Tuning a minibinder against a COQ10 START domain protein

The starting design is a 75-residue minibinder that rests its second and third helices against its target, a coenzyme Q-binding protein COQ10 START domain-containing protein from Paenibacillaceae.

Target sequence: MRTYNEAAMQAAPEQVFRLASEVERWPRHLDHYRSVRFRSGEAADGVVEMKAYRPFGALRWPVWWVSEMRMEPDRGRIVYRHIEGVTSGMDVEWIVEPHEGGSRAIIVHEWKQPPVGRLAASGIIGPGFVHAIAERTLMGLKTAAENGKGGE

Starting binder sequence: MTRKERALAKLEPEERRSVSAKLDVLVMIYADDARHDGLHGTDEGNVAHAERTLEANAETVVRIFAARDEAEARQ

Predicted starting complex, target first:
């Protein structure tokens, strides 16, 4: 499984990258996140627990995962590997790059060895939900970045 | 008759079985979240919480899964 999301943002790449990397502040800007807390380390190299709502029509259905997280700021890159939760084994890559006087943010999710069985067959952890969560994340960051919330 | 059972009863038998299986997976996922948050202290308590949450939202959840099954059948 592989999904791709992108958004153009009228904000400097440094500001967008800072918003994307300051994950414990995400619940302030992104209403589908309930909690983001590091279990160890920090955004540069750490283990982070994220709790959110799966978009399920108007219903807010809870979801959580724990990721290993690291950054490559000079490449505008953030990477995760899910290590706990029903999405364990998922790889995530963020890229923030200059684009037309602002920025482009890209999120790729990949499961090289996708799960099988009733959980996978249900579609609940499938590409549709993964893409929808990531899209809400990008749109929320776009709003925050374009409103200048990066200095908060 | 529970709200879940009432909502499922509106579906044709084959679709009812398909949607019911998906609801079981949804309960499992919610119970896992509740266990992670430590809400009810036991696996049985977490499943009961998940079942109550599904029951409170049953019509919406069944409609969403039924609509997905219908869309898949047209492909």
């Amino acid at each position: 499984m592989r999904t791709y999301n992108e958004a153009a943002m009228q904000a400097a790449p440094e500001q967008v990258f800072r918003l994307a990397s300051e994950v414990e502040r995400w619940p302030r800007h992104l209403d589908h996140y309930r909690s983001v807390r590091f279990r160890s380390g920090e955004a540069a190299d750490g283990v982070v627990e994220m709790k959110a709502y799966r978009p399920f029509g108007a219903l807010r259905w809870p979801v959580w995962w724990v990721s290993e997280m690291r950054m490559e700021p000079d490449r505008g890159r953030i990477v995760y590997r899910h290590i706990e939760g029903v999405t364990s084994g998922m790889d995530v890559e963020w890229i923030v790059e200059p684009h037309e006087g602002g920025s482009r943010a890209i999120i790729v999710h990949e499961w090289k060895q996708p799960p099988v069985g009733r959980l996978a067959a249900s579609g609940i952890i499938g590409p549709g939900f993964v893409h929808a969560i990531a899209e809400r994340t990008l749109m929320g960051l776009k709003t925050a970045a374009e409103n200048g919330k990066g200095g908060e | 008759m529970t709200r879940k059972e009432r909502a499922l009863a509106k579906l044709e038998p084959e679709e009812r079985r398909s949607v019911s299986a998906k609801l079981d997976v949804l309960v499992m996922i919610y119970a896992d979240d509740a266990r992670h948050d430590g809400l009810h202290g036991t696996d049985e308590g977490n499943v009961a919480h998940a079942e109550r949450t599904l029951e409170a939202n049953a019509e919406t959840v069944v409609r969403i899964f039924a609509a997905r099954d219908e869309a898949e059948a047209r492909q």

On the binder's second helix, Val25, Leu26, Ile29 and Tyr30 cover a greasy surface that includes the target's Phe56, Trp61 and Ile124. Further along, Asp33 and Asp37 face a basic patch formed by the target's Arg34 and Lys51. The third helix lies across the target's Trp61, Leu59 and Phe56. The structures and outcomes described here all come from computer models, and none has been tested in the lab.

Where the first mutation, Asp33→Ser, is made, the binder's predicted affinity climbs sharply. The aspartate forms a salt bridge with the target's Arg34 and leans on Pro62 and Trp64. Serine gives up the bridge and the tryptophan contact, but stays against Pro62 and hydrogen bonds to its backbone. A small hydroxyl seems to suit this strand better than a carboxylate, though shifts in packing along the helix may contribute. This candidate becomes the baseline, the best design so far and the one on which the next mutation is made.

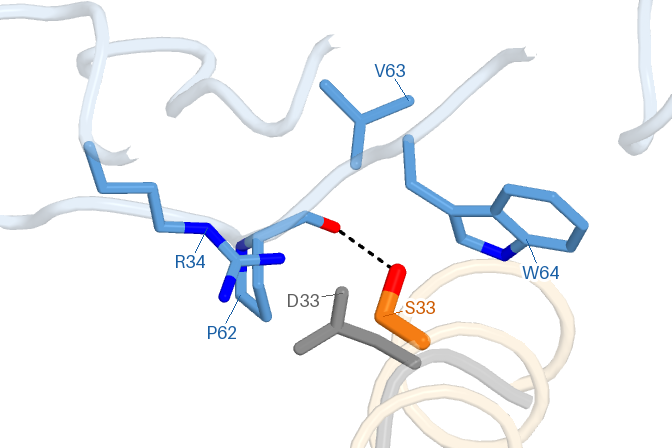
Asp33→Ser, with the old side chain in gray, the new one in orange, and target residues Arg34, Pro62, Val63 and Trp64 in blue. Dashes in these pictures mark polar contacts in a single prediction; the description keeps to bonds found in a majority of the models.

Bearing Glu72→Arg on its third helix, the binder is predicted to hold the target with about the same strength. Glutamate only grazes the target's Pro127, while arginine settles against it. That extra touch at the rim appears to be worth little, and the baseline keeps glutamate.

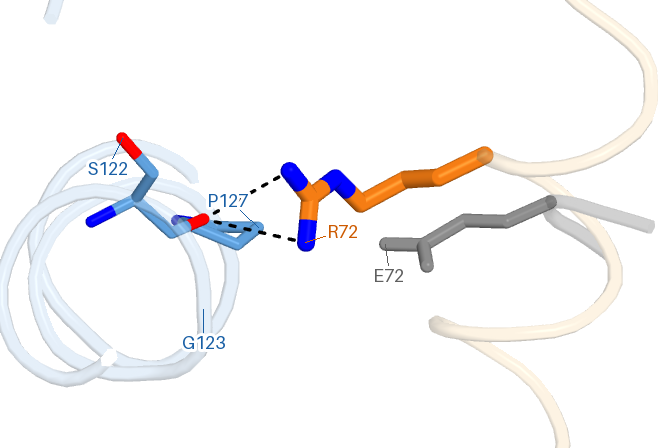
Glu72→Arg beside the target's Ser122, Gly123 and Pro127.

Upon Asp32→Asn, in the second helix, the complex is expected to form less readily. Aspartate hydrogen bonds to the target's Trp64, whereas the neutral amide rests on the target's Val86 without that bond. The binder's Ser33 also trades its backbone bond for one to target Arg34, and binder His36 loses its bond to target Glu49. The disturbed polar network is the likely cost, so aspartate stays.

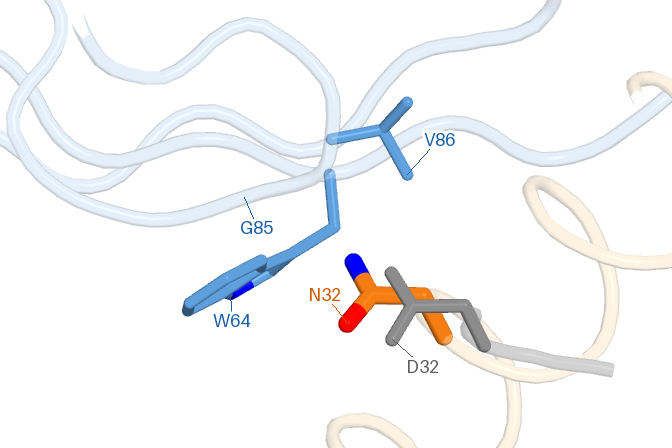
Asp32→Asn with the target's Trp64, Gly85 and Val86.

Where Tyr30→Ile is made, computed affinity slips. Tyrosine reaches from the second helix to the target's Trp61 and Pro62, while isoleucine meets only Trp61. A turn away, the binder's Leu26 loses its backbone hydrogen bond to that tryptophan and its contact with the target's Phe56 and Phe129. The branched side chain may be unsettling its neighbor, and the mutation is dropped.

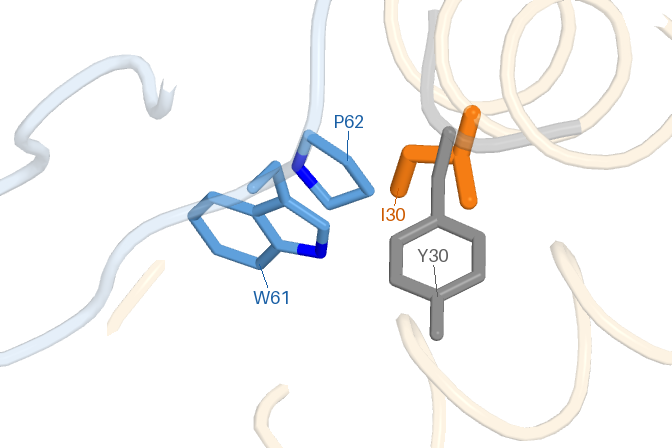
Tyr30→Ile next to the target's Trp61 and Pro62.

Carrying Arg68→Phe, the binder is modelled to bind about as strongly as the baseline. This third-helix arginine lies on the target's Pro127 and bonds to its backbone, but also sits near the like charge of the target's Arg54. Phenylalanine removes both the repulsion and the bond, and lies against Pro127 and Gly128. Gains and losses may cancel, and the baseline is unchanged.

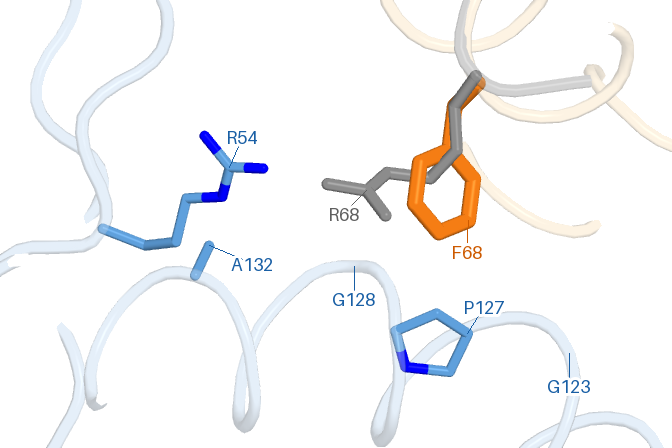
Arg68→Phe among the target's Arg54, Pro127 and Gly128.

With Asp32→Phe, the complex is predicted to form less readily. The ring spreads over the target's Trp64, Gly85 and Val86, but cannot reproduce aspartate's hydrogen bond to Trp64. The bond from binder His36 to target Glu49 goes too. Broader nonpolar contact apparently does not repay those losses, and the candidate is set aside.

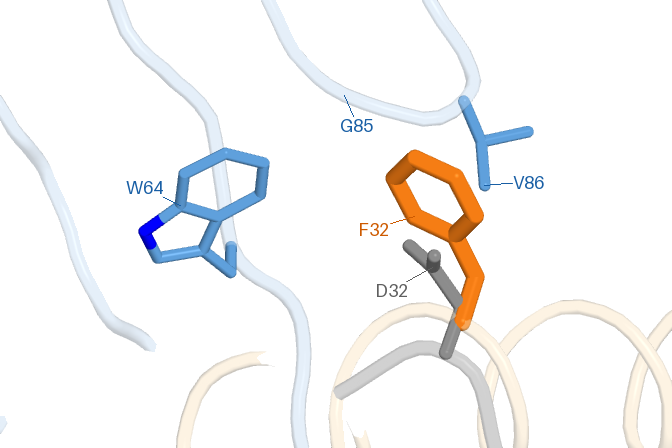
Asp32→Phe alongside the target's Trp64, Gly85 and Val86.

Where Leu54→Phe is made on the third helix, predicted affinity falls. Leucine just brushes the target's Trp61, and phenylalanine makes fuller contact. However, the binder's Thr53 comes off that same tryptophan, and its Ile29 leaves the target's Val63. The larger ring may win its place at their expense, so leucine remains.

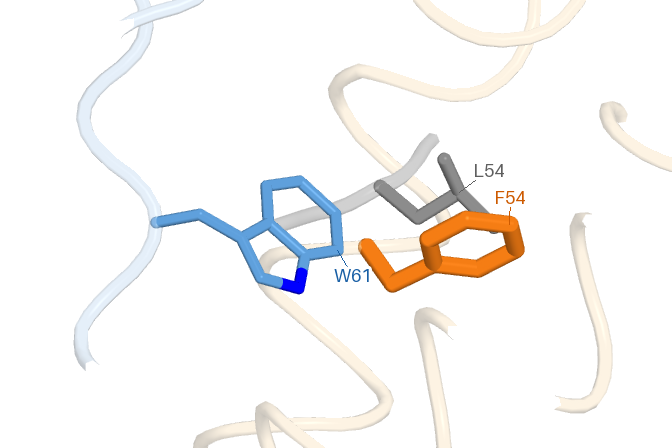
Leu54→Phe and the target's Trp61.

Bearing Arg68→Glu, the binder is predicted to bind much more strongly. Arginine's contacts with the target's Pro127 disappear, and its repulsion with the target's Arg54 gives way to a salt bridge. The binder's Val25 and Phe65 also move onto the target's Phe129. Since neutral phenylalanine at position 68 brings no gain, the opposite charge is probably what matters. This candidate is the new baseline, carrying Ser33 and Glu68.

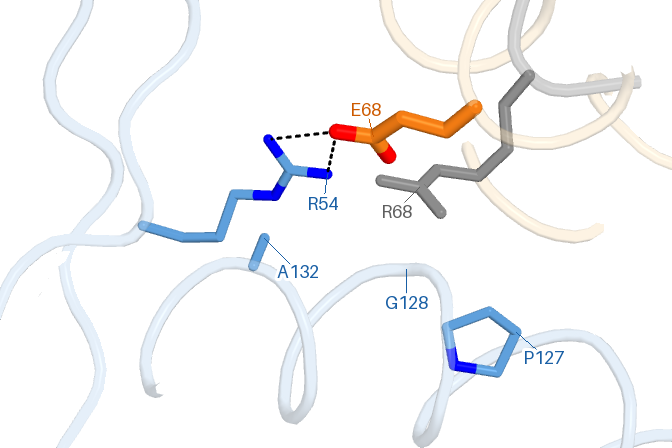
Arg68→Glu with the target's Arg54, Pro127, Gly128 and Ala132.

Upon Glu72→Arg, now made alongside Glu68, the modelled complex forms about as readily. Here glutamate already rests on the target's Pro127, and arginine keeps that contact while adding a hydrogen bond to the proline's backbone. A bond at the edge of an interface competes with water, which may be why it adds so little. The mutation is not kept.

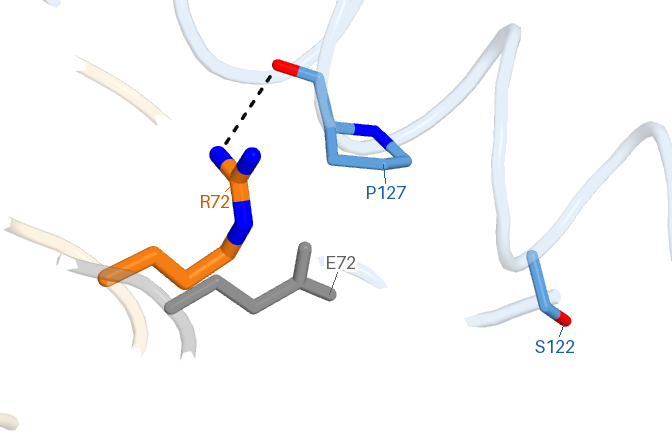
Glu72→Arg near the target's Ser122 and Pro127.

Where Val61→Ile is made, computed affinity is preserved. Valine sits on the target's Phe56, and the extra methyl group extends this third-helix contact to Leu59 and Trp61. Either hydrophobic side chain seems adequate, and the baseline retains valine.

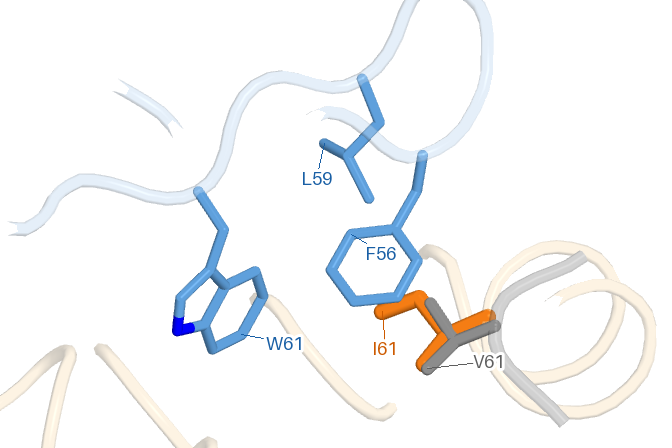
Val61→Ile beside the target's Phe56, Leu59 and Trp61.

With Asp32→Glu in place, the binder is expected to bind less strongly. Glutamate keeps the charge and touches the target's Trp64 and Val86, but the hydrogen bond to Trp64 is gone. Asparagine, phenylalanine and glutamate all lose this bond and all fare worse, suggesting that the site favors a carboxylate at aspartate's particular reach. Aspartate stays.

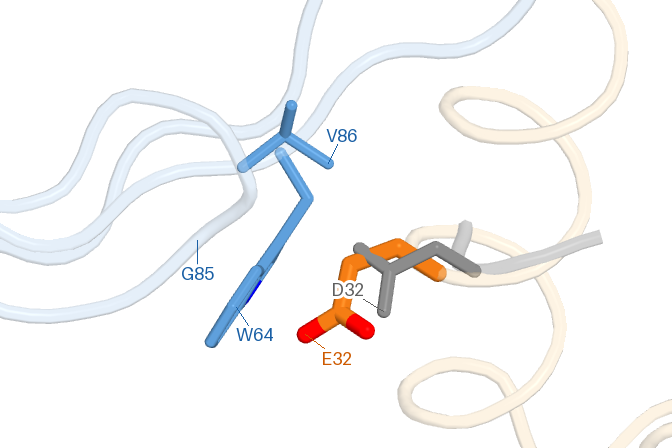
Asp32→Glu next to the target's Trp64, Gly85 and Val86.

Upon Val47→Gln, the complex is predicted to form about as readily as before. Neither side chain makes lasting contact with the target from this part of the third helix. The binder's Phe65 loses touch with the target's Gly128 at no evident cost, and the baseline stands.

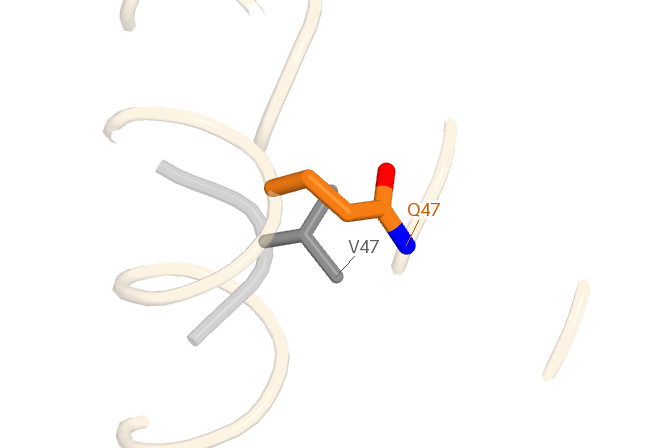
Val47→Gln, with no target residue near enough to be drawn.

Where Thr53→Leu is made, modelled affinity holds steady. Threonine, on the third helix, lies against the target's Trp61, and leucine reaches Leu59 as well. The greasier side chain matches its surroundings but brings no clear benefit, so threonine is retained.

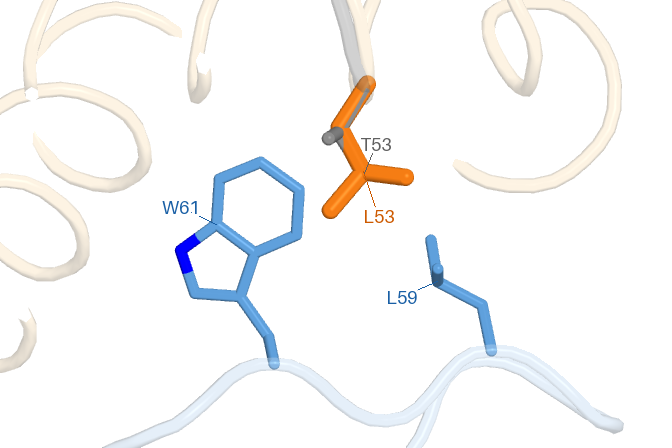
Thr53→Leu with the target's Leu59 and Trp61.

Bearing Ile64→Val, the binder has essentially unchanged predicted binding strength. Both side chains rest on the target's Phe56 from the third helix, so isoleucine's extra carbon appears dispensable. With nothing gained, the baseline keeps isoleucine.

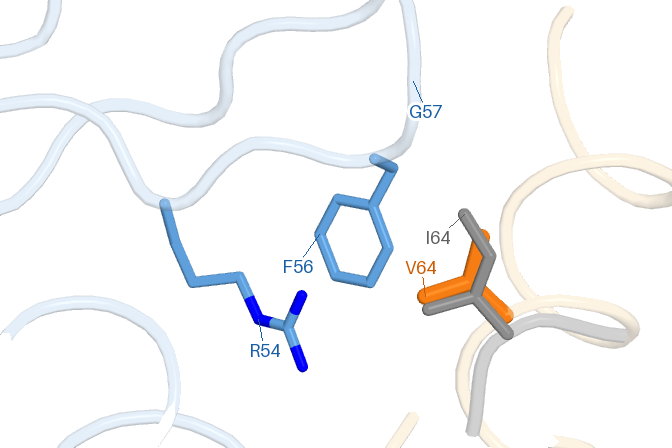
Ile64→Val near the target's Arg54, Phe56 and Gly57.

Upon Tyr30→Gly, the complex is predicted to form more readily. Tyrosine's packing against the target's Trp61 and Pro62 is lost, and glycine hardly reaches the tryptophan. Instead, the binder's Ala50 and Leu54 close in on Trp61 from the third helix. Glycine usually costs a helix some stability, but removing the side chain may let the target's ring nestle between the helices, room that isoleucine would not provide. Gly30 joins Ser33 and Glu68 in the baseline.

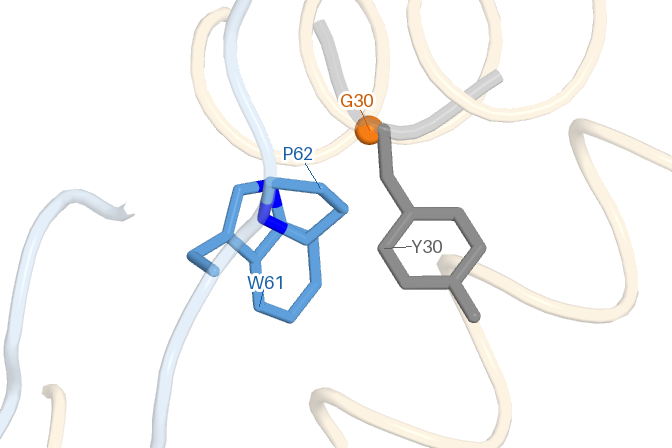
Tyr30→Gly beside the target's Trp61 and Pro62.

Where Asp37→Trp is made, expected affinity stays about level. Aspartate forms salt bridges with the target's Arg34 and Lys51. Tryptophan instead lies across those residues and the target's Tyr53, Pro62 and Trp64, and bonds to the backbone of Val63. The binder's Ser33 gains a hydrogen bond, while its Asp32 and His36 lose theirs. This looks like an even trade, and aspartate remains.

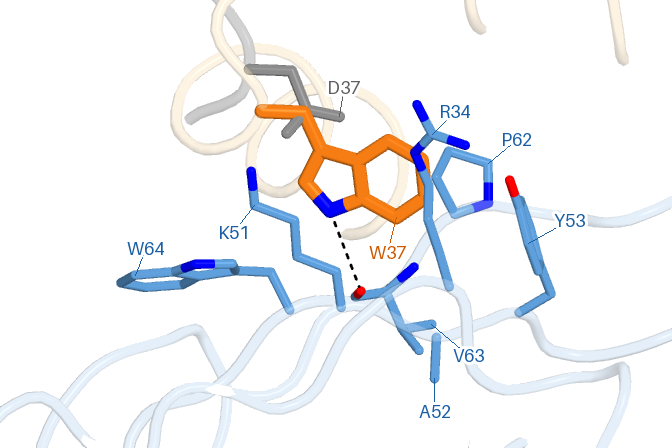
Asp37→Trp among the target's Arg34, Lys51, Tyr53, Pro62, Val63 and Trp64.

Carrying Leu26→Ile, the binder is computed to bind less strongly. Isoleucine meets the same target residues as leucine, Phe56, Trp61 and Phe129, and keeps the backbone bond to Trp61, so its own contacts do not explain the drop. Elsewhere, binder Val25 leaves target Phe129, and binder Asp32 and Ser33 lose their bonds to target Trp64 and Pro62. Branching closer to the backbone may shift how the second helix sits. Leucine is kept.

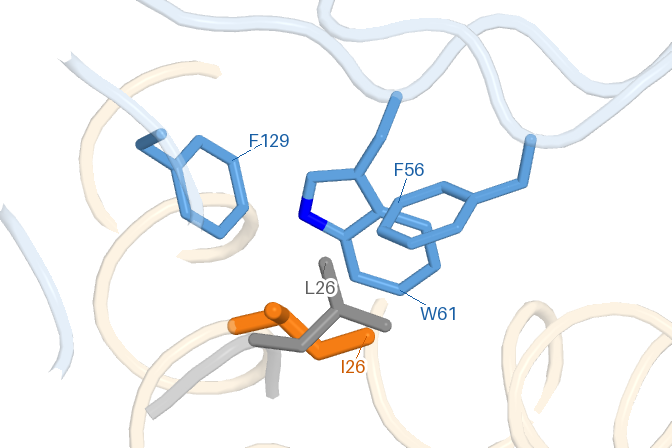
Leu26→Ile with the target's Phe56, Trp61 and Phe129.

Upon Glu68→Asp, the modelled complex forms about as readily. The shorter acid still makes the salt bridge to the target's Arg54, although binder Val25 and Phe65 lose contact with target Phe129 and Gly128, respectively. Charge seems to matter more than length here, and the baseline keeps glutamate.

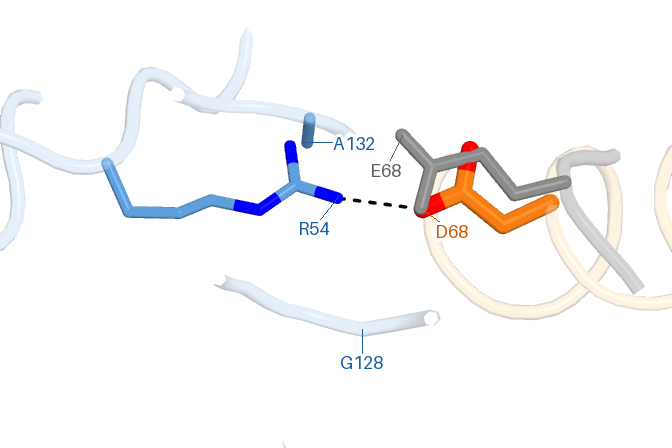
Glu68→Asp beside the target's Arg54, Gly128 and Ala132.

The best design overall combines Tyr30→Gly, Asp33→Ser and Arg68→Glu. It is predicted to bind far better than the starting design, and its interface is modelled with confidence.

Final binder sequence: MTRKERALAKLEPEERRSVSAKLDVLVMIGADSARHDGLHGTDEGNVAHAERTLEANAETVVRIFAAEDEAEARQ

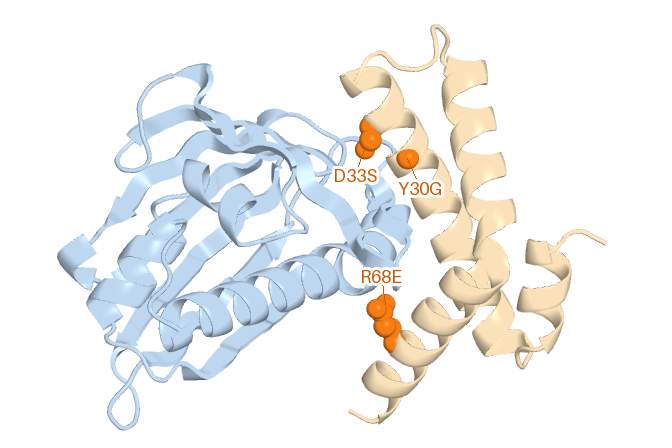
The whole final complex, with the target in pale blue, the binder in pale orange and the side chains that differ from the start as orange spheres.

Against this target, the predictions favor a hydrophobic core with closely matched polar groups around it. The binder's Val25, Leu26 and Ile29 cover the target's Phe129 and nearby nonpolar residues, with leucine preferred over isoleucine at 26. Binder Val61, Ile64 and Phe65 surround the target's Phe56, while binder Ala50, Thr53 and Leu54 meet its Trp61, apparently helped by the space glycine leaves at 30. Modest aliphatic swaps at binder positions 53, 61 and 64 make little difference.

The largest predicted gains come from a small hydroxyl at binder position 33, bonding to the backbone of the target's Pro62, and an acid at 68, facing the target's Arg54. The models also favor aspartate at 32 for its bond to the target's Trp64, while 37 accepts either aspartate or tryptophan against the target's Arg34 and Lys51. They argue against a positive charge at 68, against isoleucine at 30 or phenylalanine at 54 beside the target's Trp61, and against replacing the binder's Asp32 even with a close chemical relative.